Scientist: How does a small helical binder grip a site where exposed aromatic rings and a proline-containing loop sit among charged side chains? The target is a DinB family protein.

Its sequence is: MTVDEQATQAPTGTPAPTGERADLLDVLAKHRHFLRFTTRDLTDEQAGLRTTASELCLGGLIKHVTSVERNWVDFILNGPSAMGDFTAMTEADWARRADEFRMLPGDTLAGVLAEYDEVARRTNDLVATLPDLGAAWPLPKAPWFEAETQWSARRVLMHIAAETAQHAGHADIIRESLDGAKSMG

The starting minibinder is: DDDDDDDEDFSKKAGRLFSKFMKIAMKLAEESGEPPGLDIVDDANDEFRDNYSDEDVRVLRSFMRLMGIFF

Modelled complex:
């Protein structure tokens, strides 16, 4: 991966981002790197291993962060309807959500990483080109979102970065538990 | 079949337990008249912990950690 393709060179016809947009691209790229790096040299089987008391695995964390980033970018573009109605989800709906965190038959680490790269590219294009980072939508209904709260595109991008960083931290401990490797020594 | 066996698939069990958690949280939000938020989630966690087995709590906790969006 080169800096020219992701951070310093926007799609044709768009100037390179500066200021706040460059900072957002930088923080996203940094934490995506740390998350991806935890999966280096692993097999598909290793990517699905549970190495702590939790059900977390490295491949599942990549799948989850990919889904988070995709869904929140869709929210920036289309509002809360893009996220669905959390209060109307069934047991089966939540079970399917739980599958998004697991390496299932047919999943490969390479495939999961490729999907993450595609979603990251789409987010980067959005950050570079969205007319107004202050544009806001009401949050979808859920017991964990404060009522009447709206999030701007800026706030959503901060959330994506925070979620990526948090899960990169989880991934670092999981990787260390597996074979002693660390993202940041 | 709350107690069938330890072979229940994680996704199926997590889905069932989280659905129950959601019902608790929504009920508490309605009863309190307070807006949804972290206090409601904390209260729902406490009620869930009081009414479900330690194993169920561990499964729910694992799924909530994966969801990351609570915090």
């Amino acid at each position: 991966m080169t800096v020219d393709e992701q951070a310093t060179q926007a799609p044709t016809g768009t100037p390179a981002p500066t200021g706040e947009r460059a900072d957002l691209l930088d923080v996203l790229a940094k934490h995506r790197h740390f998350l991806r790096f935890t999966t280096r040299d692993l097999t598909d089987e290793q990517a699905g291993l549970r190495t702590t008391a939790s059900e977390l695995c490295l491949g599942g964390l990549i799948k989850h962060v990919t889904s988070v980033e995709r869904n929140w970018v869709d929210f920036i573009l289309n509002g809360p309807s893009a996220m669905g109605d959390f209060t109307a989800m069934t047991e089966a709906d939540w079970a399917r959500r739980a599958d998004e965190f697991r390496m299932l038959p047919g999943d490969t680490l390479a495939g999961v990483l490729a999907e993450y790269d595609e979603v990251a590219r789409r987010t980067n294009d959005l950050v570079a080109t969205l007319p107004d980072l202050g544009a806001a939508w009401p949050l979808p209904k859920a017991p964990w979102f404060e009522a009447e709260t709206q999030w701007s595109a800026r706030r959503v991008l901060m959330h994506i970065a925070a979620e990526t960083a948090q899960h990169a931290g989880h991934a670092d401990i999981i990787r260390e538990s597996l074979d002693g490797a660390k993202s940041m020594g | 079949d709350d107690d069938d066996d330890d072979d229940e698939d994680f996704s199926k069990k997590a889905g069932r337990l989280f659905s129950k958690f959601m019902k608790i949280a929504m009920k508490l939000a309605e009863e309190s008249g307070e807006p949804p938020g972290l206090d409601i989630v904390d209260d729902a966690n406490d009620e869930f912990r009081d009414n479900y087995s330690d194993e169920d709590v561990r499964v729910l906790r694992s799924f909530m950690r994966l969801m990351g969006i609570f915090f």

Colleague: It has to cover the greasy surfaces while accommodating the charges. The structures and outcomes here are all computed, not measured. The binder's first and third helices meet the target's Trp94, while its loops reach the target's Pro143 and Trp144.

Scientist: Take F10R, S11L and F18V in the binder. Phe10 rests on the target's Glu55 and Arg102, Ser11 touches Ala98 and hydrogen-bonds to Asp99 and Arg102, and Phe18 lies against Trp94 and Trp144.

Colleague: That variant is a far poorer predicted binder, with no reliable placement on the target. Losing serine's hydroxyl and shrinking a side chain that meets the tryptophans could both hurt, but their effects can't be separated.

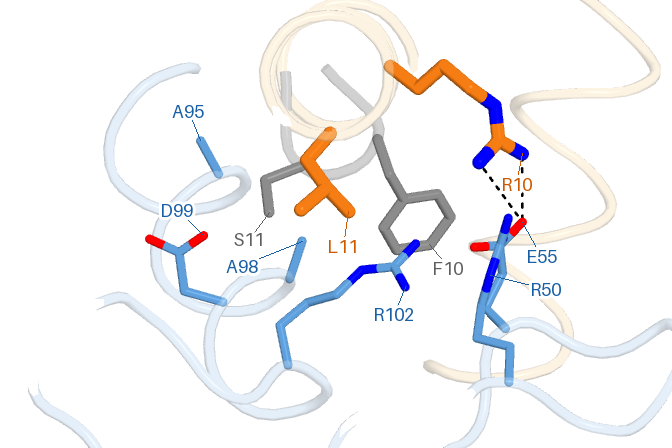
S11L and F10R near the target's Glu55, Asp99 and Arg102, with old side chains gray, new ones orange and target residues blue. Dashes in these pictures mark polar contacts in a single prediction; the description keeps to bonds found in a majority of the models.

Scientist: What about L66I? Leu66, in the third helix, contacts the target's Leu56 and Phe101 and makes a backbone hydrogen bond to His64.

Colleague: Predicted binding is about the same, so the starting design remains the template, our best so far. Isoleucine loses the hydrogen bond but covers the same hydrophobic patch, which probably suits either isomer.

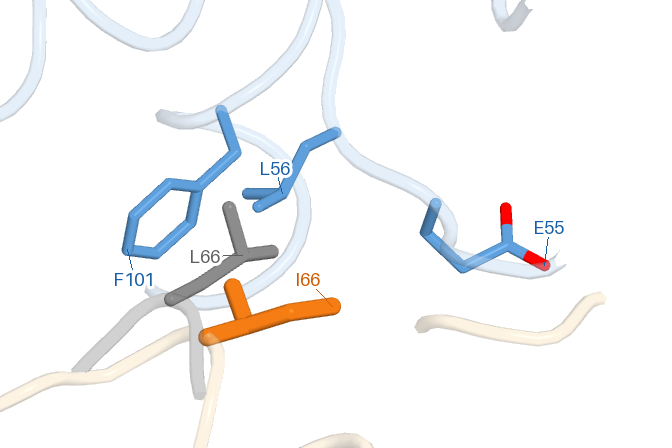
L66I beside the target's Leu56 and Phe101.

Scientist: And F70G? Phe70, in the binder's tail, leans on the target's Trp144.

Colleague: It gives a better predicted binder and becomes the template. Glycine makes no lasting contact, and the binder's Met67 leaves the target's Trp94, so contacts don't explain the gain. Perhaps a more flexible tail settles more easily.

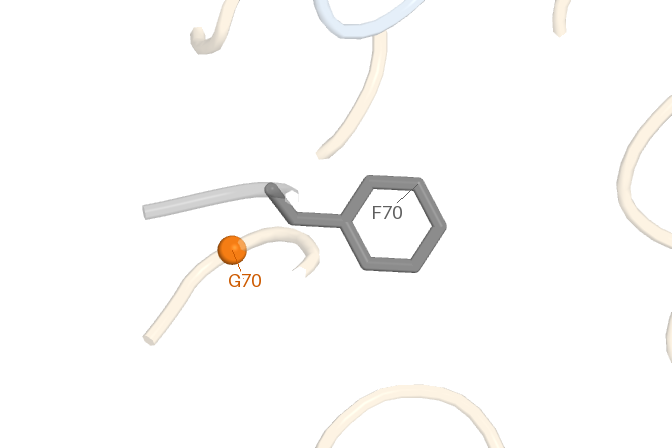
F70G, with the old binder laid onto the new pose and no target residue close enough to draw.

Scientist: Now F18M, P36Y and L66I together. Phe18 meets the target's Trp94 and Trp144, Pro36 in the binder's loop touches Pro143, and Leu66 covers Leu56 and Phe101.

Colleague: This is a better predicted binder, and all three changes carry forward. Met18 and Ile66 keep those partners. Tyr36 spreads across the target's Thr87, Ala142 and Pro143, and its backbone hydrogen-bonds to that of Ala147. That broader grip is a plausible reason, though the variant doesn't isolate it.

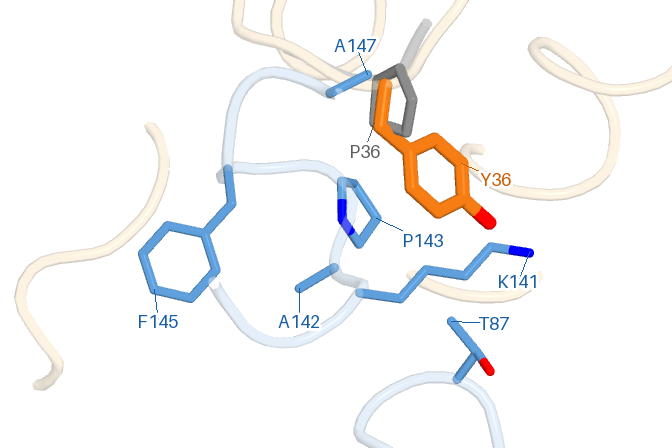
P36Y among the target's Thr87, Ala142, Pro143 and Ala147.

Scientist: Suppose Y36F removes the hydroxyl from that ring on Thr87, Ala142 and Pro143?

Colleague: It is a comparable predicted binder, and the template keeps tyrosine. Phe36 retains the contacts and backbone bond and adds the target's Lys141, while the binder's Asp9 comes near the like-charged Asp99. The hydroxyl appears dispensable.

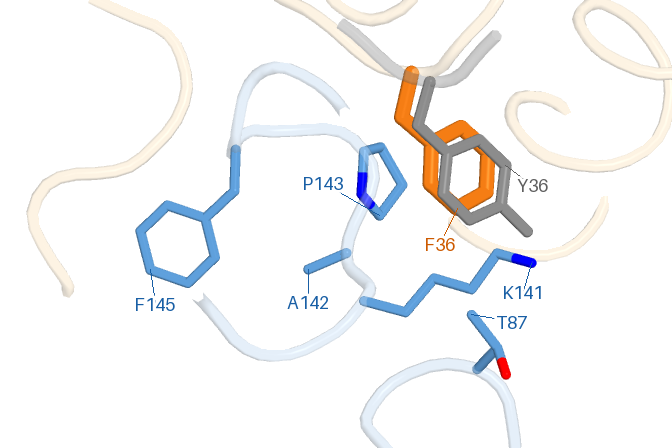
Y36F beside the target's Lys141, Ala142 and Pro143.

Scientist: Consider G15M, Y36Q, F63Y and I69R. Gly15 grazes the target's Glu91, Trp94 and Ala95, and Tyr36 holds the Pro143 loop. Phe63 sits on Trp94, Arg97 and Ala98, and Ile69 on Trp144.

Colleague: The result is a much poorer predicted binder, whose position is uncertain. Methionine may crowd a close approach, and the other changes bring polar groups to largely nonpolar contacts. Any could be responsible.

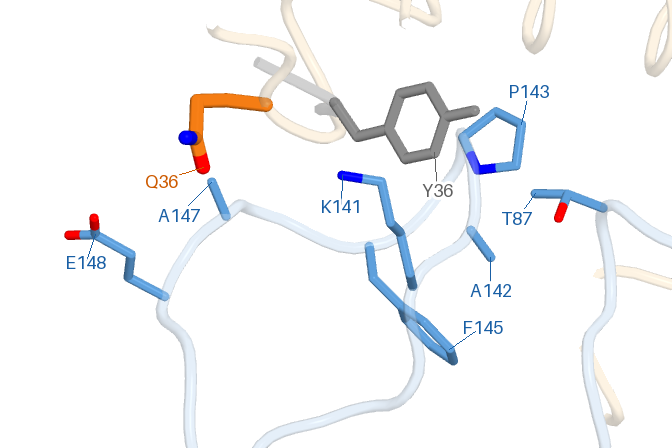
Y36Q near the target's Thr87, Pro143 and Ala147.

Scientist: How about F10Y, S19V, L38K and D39E? Phe10 touches the target's Glu55 and Ser19 its Glu91. In the second helix, Leu38 makes a backbone hydrogen bond to the target's Glu146, and Asp39 has no regular partner.

Colleague: Together they make a better predicted binder, the new template. Val19 adds the target's Thr90, while the other three interact as before. Elsewhere, the binder's Ser11 gains Ala95 and its Ile69 gains Trp94, which Met22 gives up. Valine's extra nonpolar surface may help, but the credit belongs to the set.

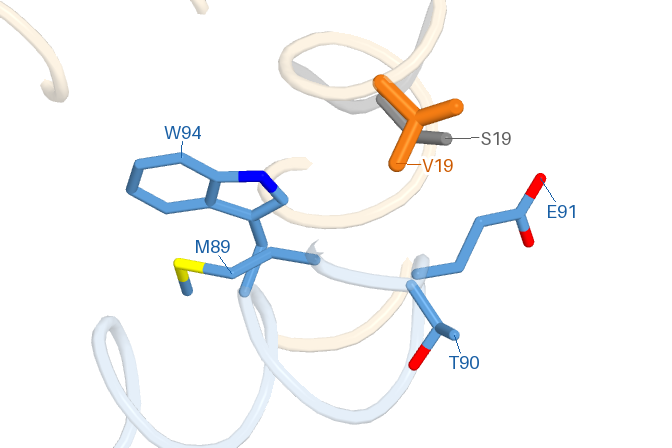
S19V beside the target's Thr90 and Glu91.

Scientist: Next come D7N, Y36P, M67E and F71V. Asp7 has no steady partner, and Tyr36 holds the target's Ala142, Pro143 and Ala147. Met67 lies on Arg97 and Phe101, and Phe71 on Trp144 and Glu146.

Colleague: That's a poorer predicted binder. Glu67 forms a salt bridge with the target's Arg97, but Pro36 keeps only Pro143, and Val71, like Asn7, holds nothing. The charge pair apparently can't make up for the lost packing.

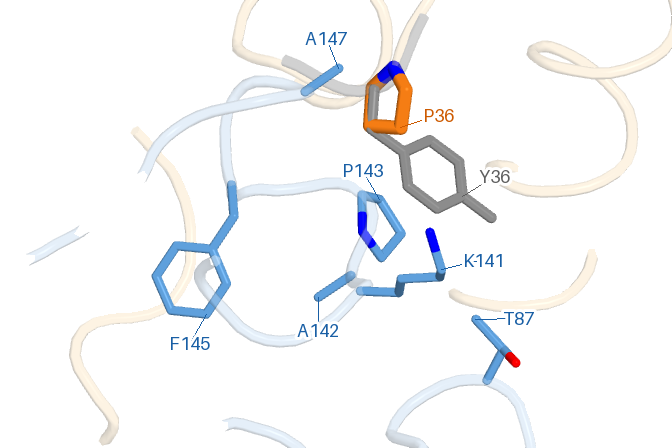
Y36P near the target's Ala142, Pro143 and Ala147.

Scientist: What of S11R, V19I and F71Y? Ser11 touches the target's Ala95 and hydrogen-bonds to Asp99 and Arg102. Val19 meets Thr90 and Glu91, and Phe71 meets Trp144 and Glu146.

Colleague: Again the variant is a poorer predicted binder. Yet Ile19 reaches the target's Trp94, Tyr71 hydrogen-bonds to Glu146 and the Trp144 backbone, and Arg11 forms a salt bridge with Asp99. Arg11 does lose Ala95 and Arg102, so a small hydroxyl may fit better between opposite charges.

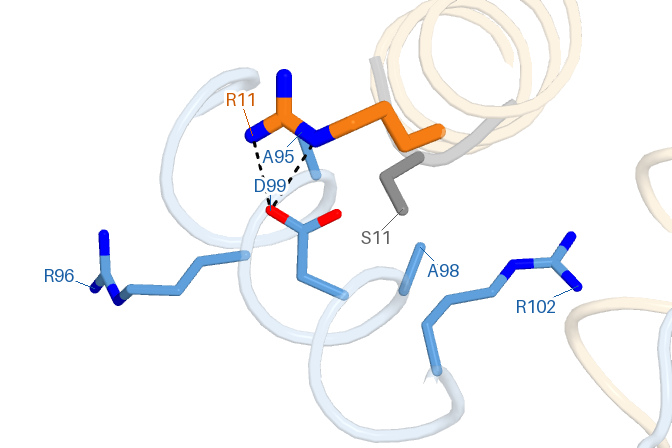
S11R near the target's Ala95, Asp99 and Arg102.

Scientist: Then M22V, A44G and M67N? Met22 nestles among the target's Phe86, Thr87, Pro143 and Trp144, Ala44 has no stable contact, and Met67 covers Arg97 and Phe101.

Colleague: They yield a far poorer predicted binder. Val22 trades Phe86 for Trp94, Asn67 loses Arg97, and the binder's Tyr36 lets go of the target loop, although other binder residues move onto it. Shorter side chains may shift the fit, and Gly44 could loosen the second helix.

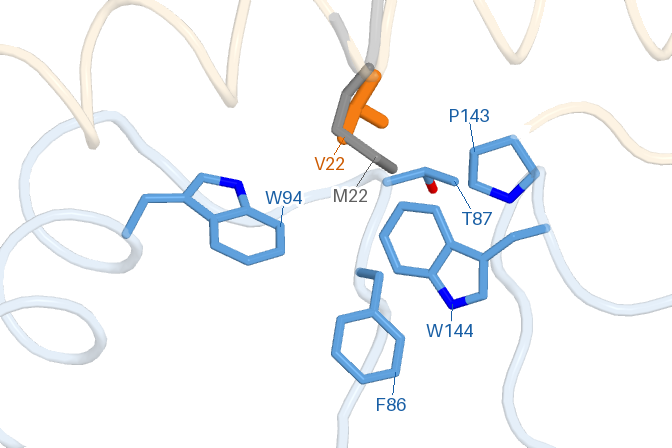
M22V among the target's Phe86, Trp94, Pro143 and Trp144.

Scientist: And E8R, K12E, M18F and Y36H? Glu8 has no steady partner, Lys12 brushes the target's Ala95, Met18 meets both tryptophans, and Tyr36 grips the Pro143 loop.

Colleague: This too is a much poorer predicted binder. The first three positions keep their contact patterns, but His36 only skims Pro143 and Glu146, and the binder's Lys38 loses its bond to Glu146. A smaller, more polar ring may hold this loop badly, though the charge reversals could also matter.

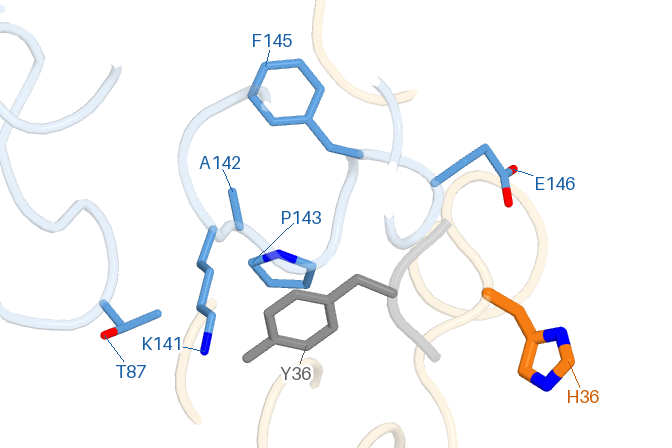
Y36H near the target's Ala142, Pro143 and Glu146.

Scientist: What does I66R do alone? In the template, Ile66 contacts the target's Leu56 and Phe101, with a backbone hydrogen bond to His64.

Colleague: It is an equivalent predicted binder, so isoleucine stays. Arginine drops the hydrogen bond but keeps the packing, presumably through its hydrocarbon stem.

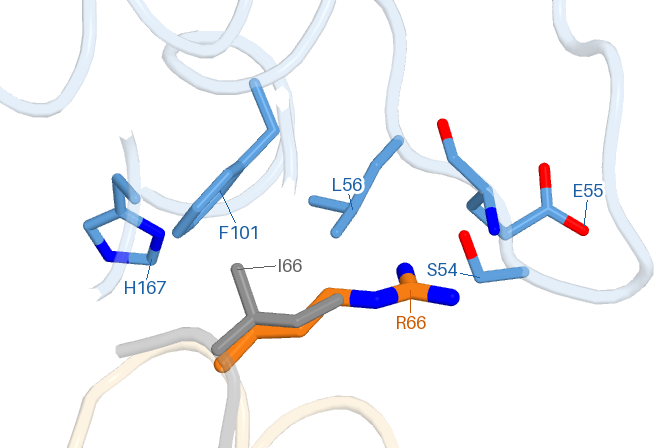
I66R beside the target's Leu56 and Phe101.

Scientist: Take S11G, K12L, V19S and M26L, all in the first helix. Ser11 bonds to the target's Asp99 and Arg102, Lys12 grazes Ala95, Val19 meets Thr90 and Glu91, and Met26 touches Thr87.

Colleague: The combination is a poorer predicted binder. Both leucines behave like their predecessors, but Gly11 loses the hydrogen bonds and Ser19 loses Thr90. Those losses are the likeliest causes.

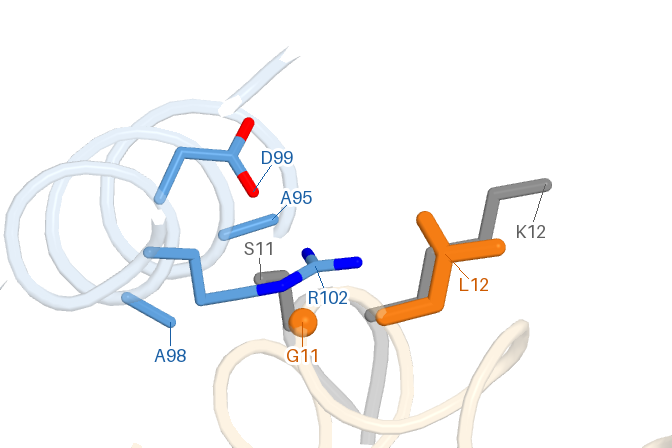
S11G and K12L near the target's Ala95, Asp99 and Arg102.

Scientist: What happens with M22N, I66V and F71L? Met22 spans the target's Phe86, Thr87, Pro143 and Trp144. Ile66 sits by Leu56, Phe101 and His64, and Phe71 on Trp144 and Glu146.

Colleague: We get a far poorer predicted binder. Val66 still packs, without the His64 bond, but Asn22 retains only Phe86 and Leu71 disengages. The binder's Met18 also loses Trp144. Uncovering that tryptophan is probably costly.

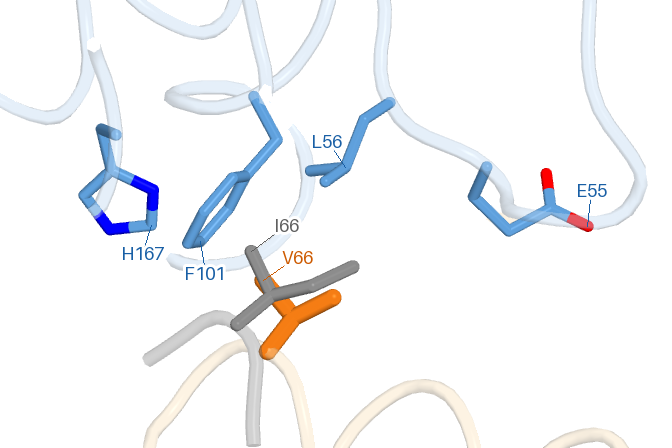
I66V beside the target's Leu56 and Phe101.

Scientist: And Y10H, Y36M, G37L and I66L? Tyr10 touches the target's Glu55, Tyr36 holds Ala142, Pro143 and Ala147, Gly37 pairs backbones with Pro143, and Ile66 covers Leu56 and Phe101.

Colleague: It is a much poorer predicted binder. His10 hydrogen-bonds to Glu55 and Leu66 keeps its packing, but the backbone bonds from binder positions 36, 37 and 38 all vanish, as does the one to His64. Since leucine at 66 was tolerated earlier, the loop changes are the stronger suspects.

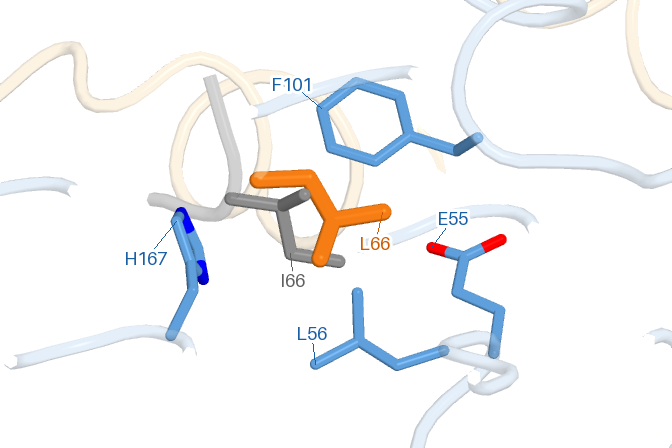
I66L beside the target's Leu56 and Phe101.

Scientist: Which design comes out best overall?

Colleague: The template carrying F10Y, F18M, S19V, P36Y, L38K, D39E, L66I and F70G. It is a far better predicted binder than the start, with a confidently modelled interface.

Its sequence is: DDDDDDDEDYSKKAGRLMVKFMKIAMKLAEESGEPYGKEIVDDANDEFRDNYSDEDVRVLRSFMRIMGIGF

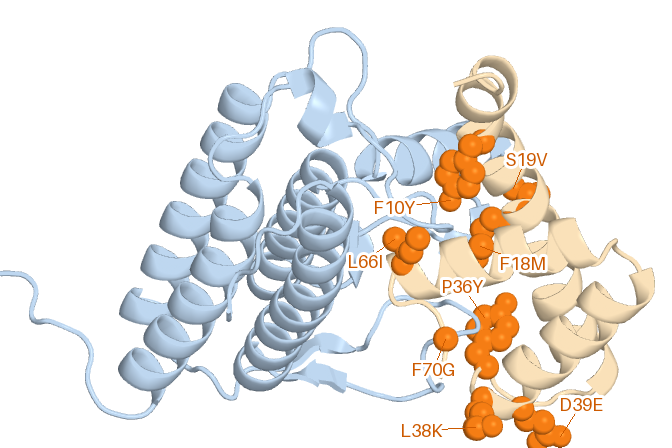
The final complex, with the target pale blue, the binder pale orange and side chains that differ from the start as orange spheres.

Scientist: So what does this target want from a binder?

Colleague: The predictions favor nonpolar cover for the target's Trp94, Pro143 and Trp144, supplied by the binder's Met18, Met22, Val41, Phe63, Ile69 and Phe71. They favor tyrosine or phenylalanine at binder position 36, followed by glycine, where the backbones pair. Ser11 suits the target's Asp99 and Arg102, and Val19 its Thr90 and Glu91. Position 66 accepts leucine, isoleucine or arginine, and glycine is preferred to phenylalanine at 70.

They argue against shortening Met22, replacing Ser11, or trading packing for a salt bridge. Those warnings rest on grouped changes, so each is an inference.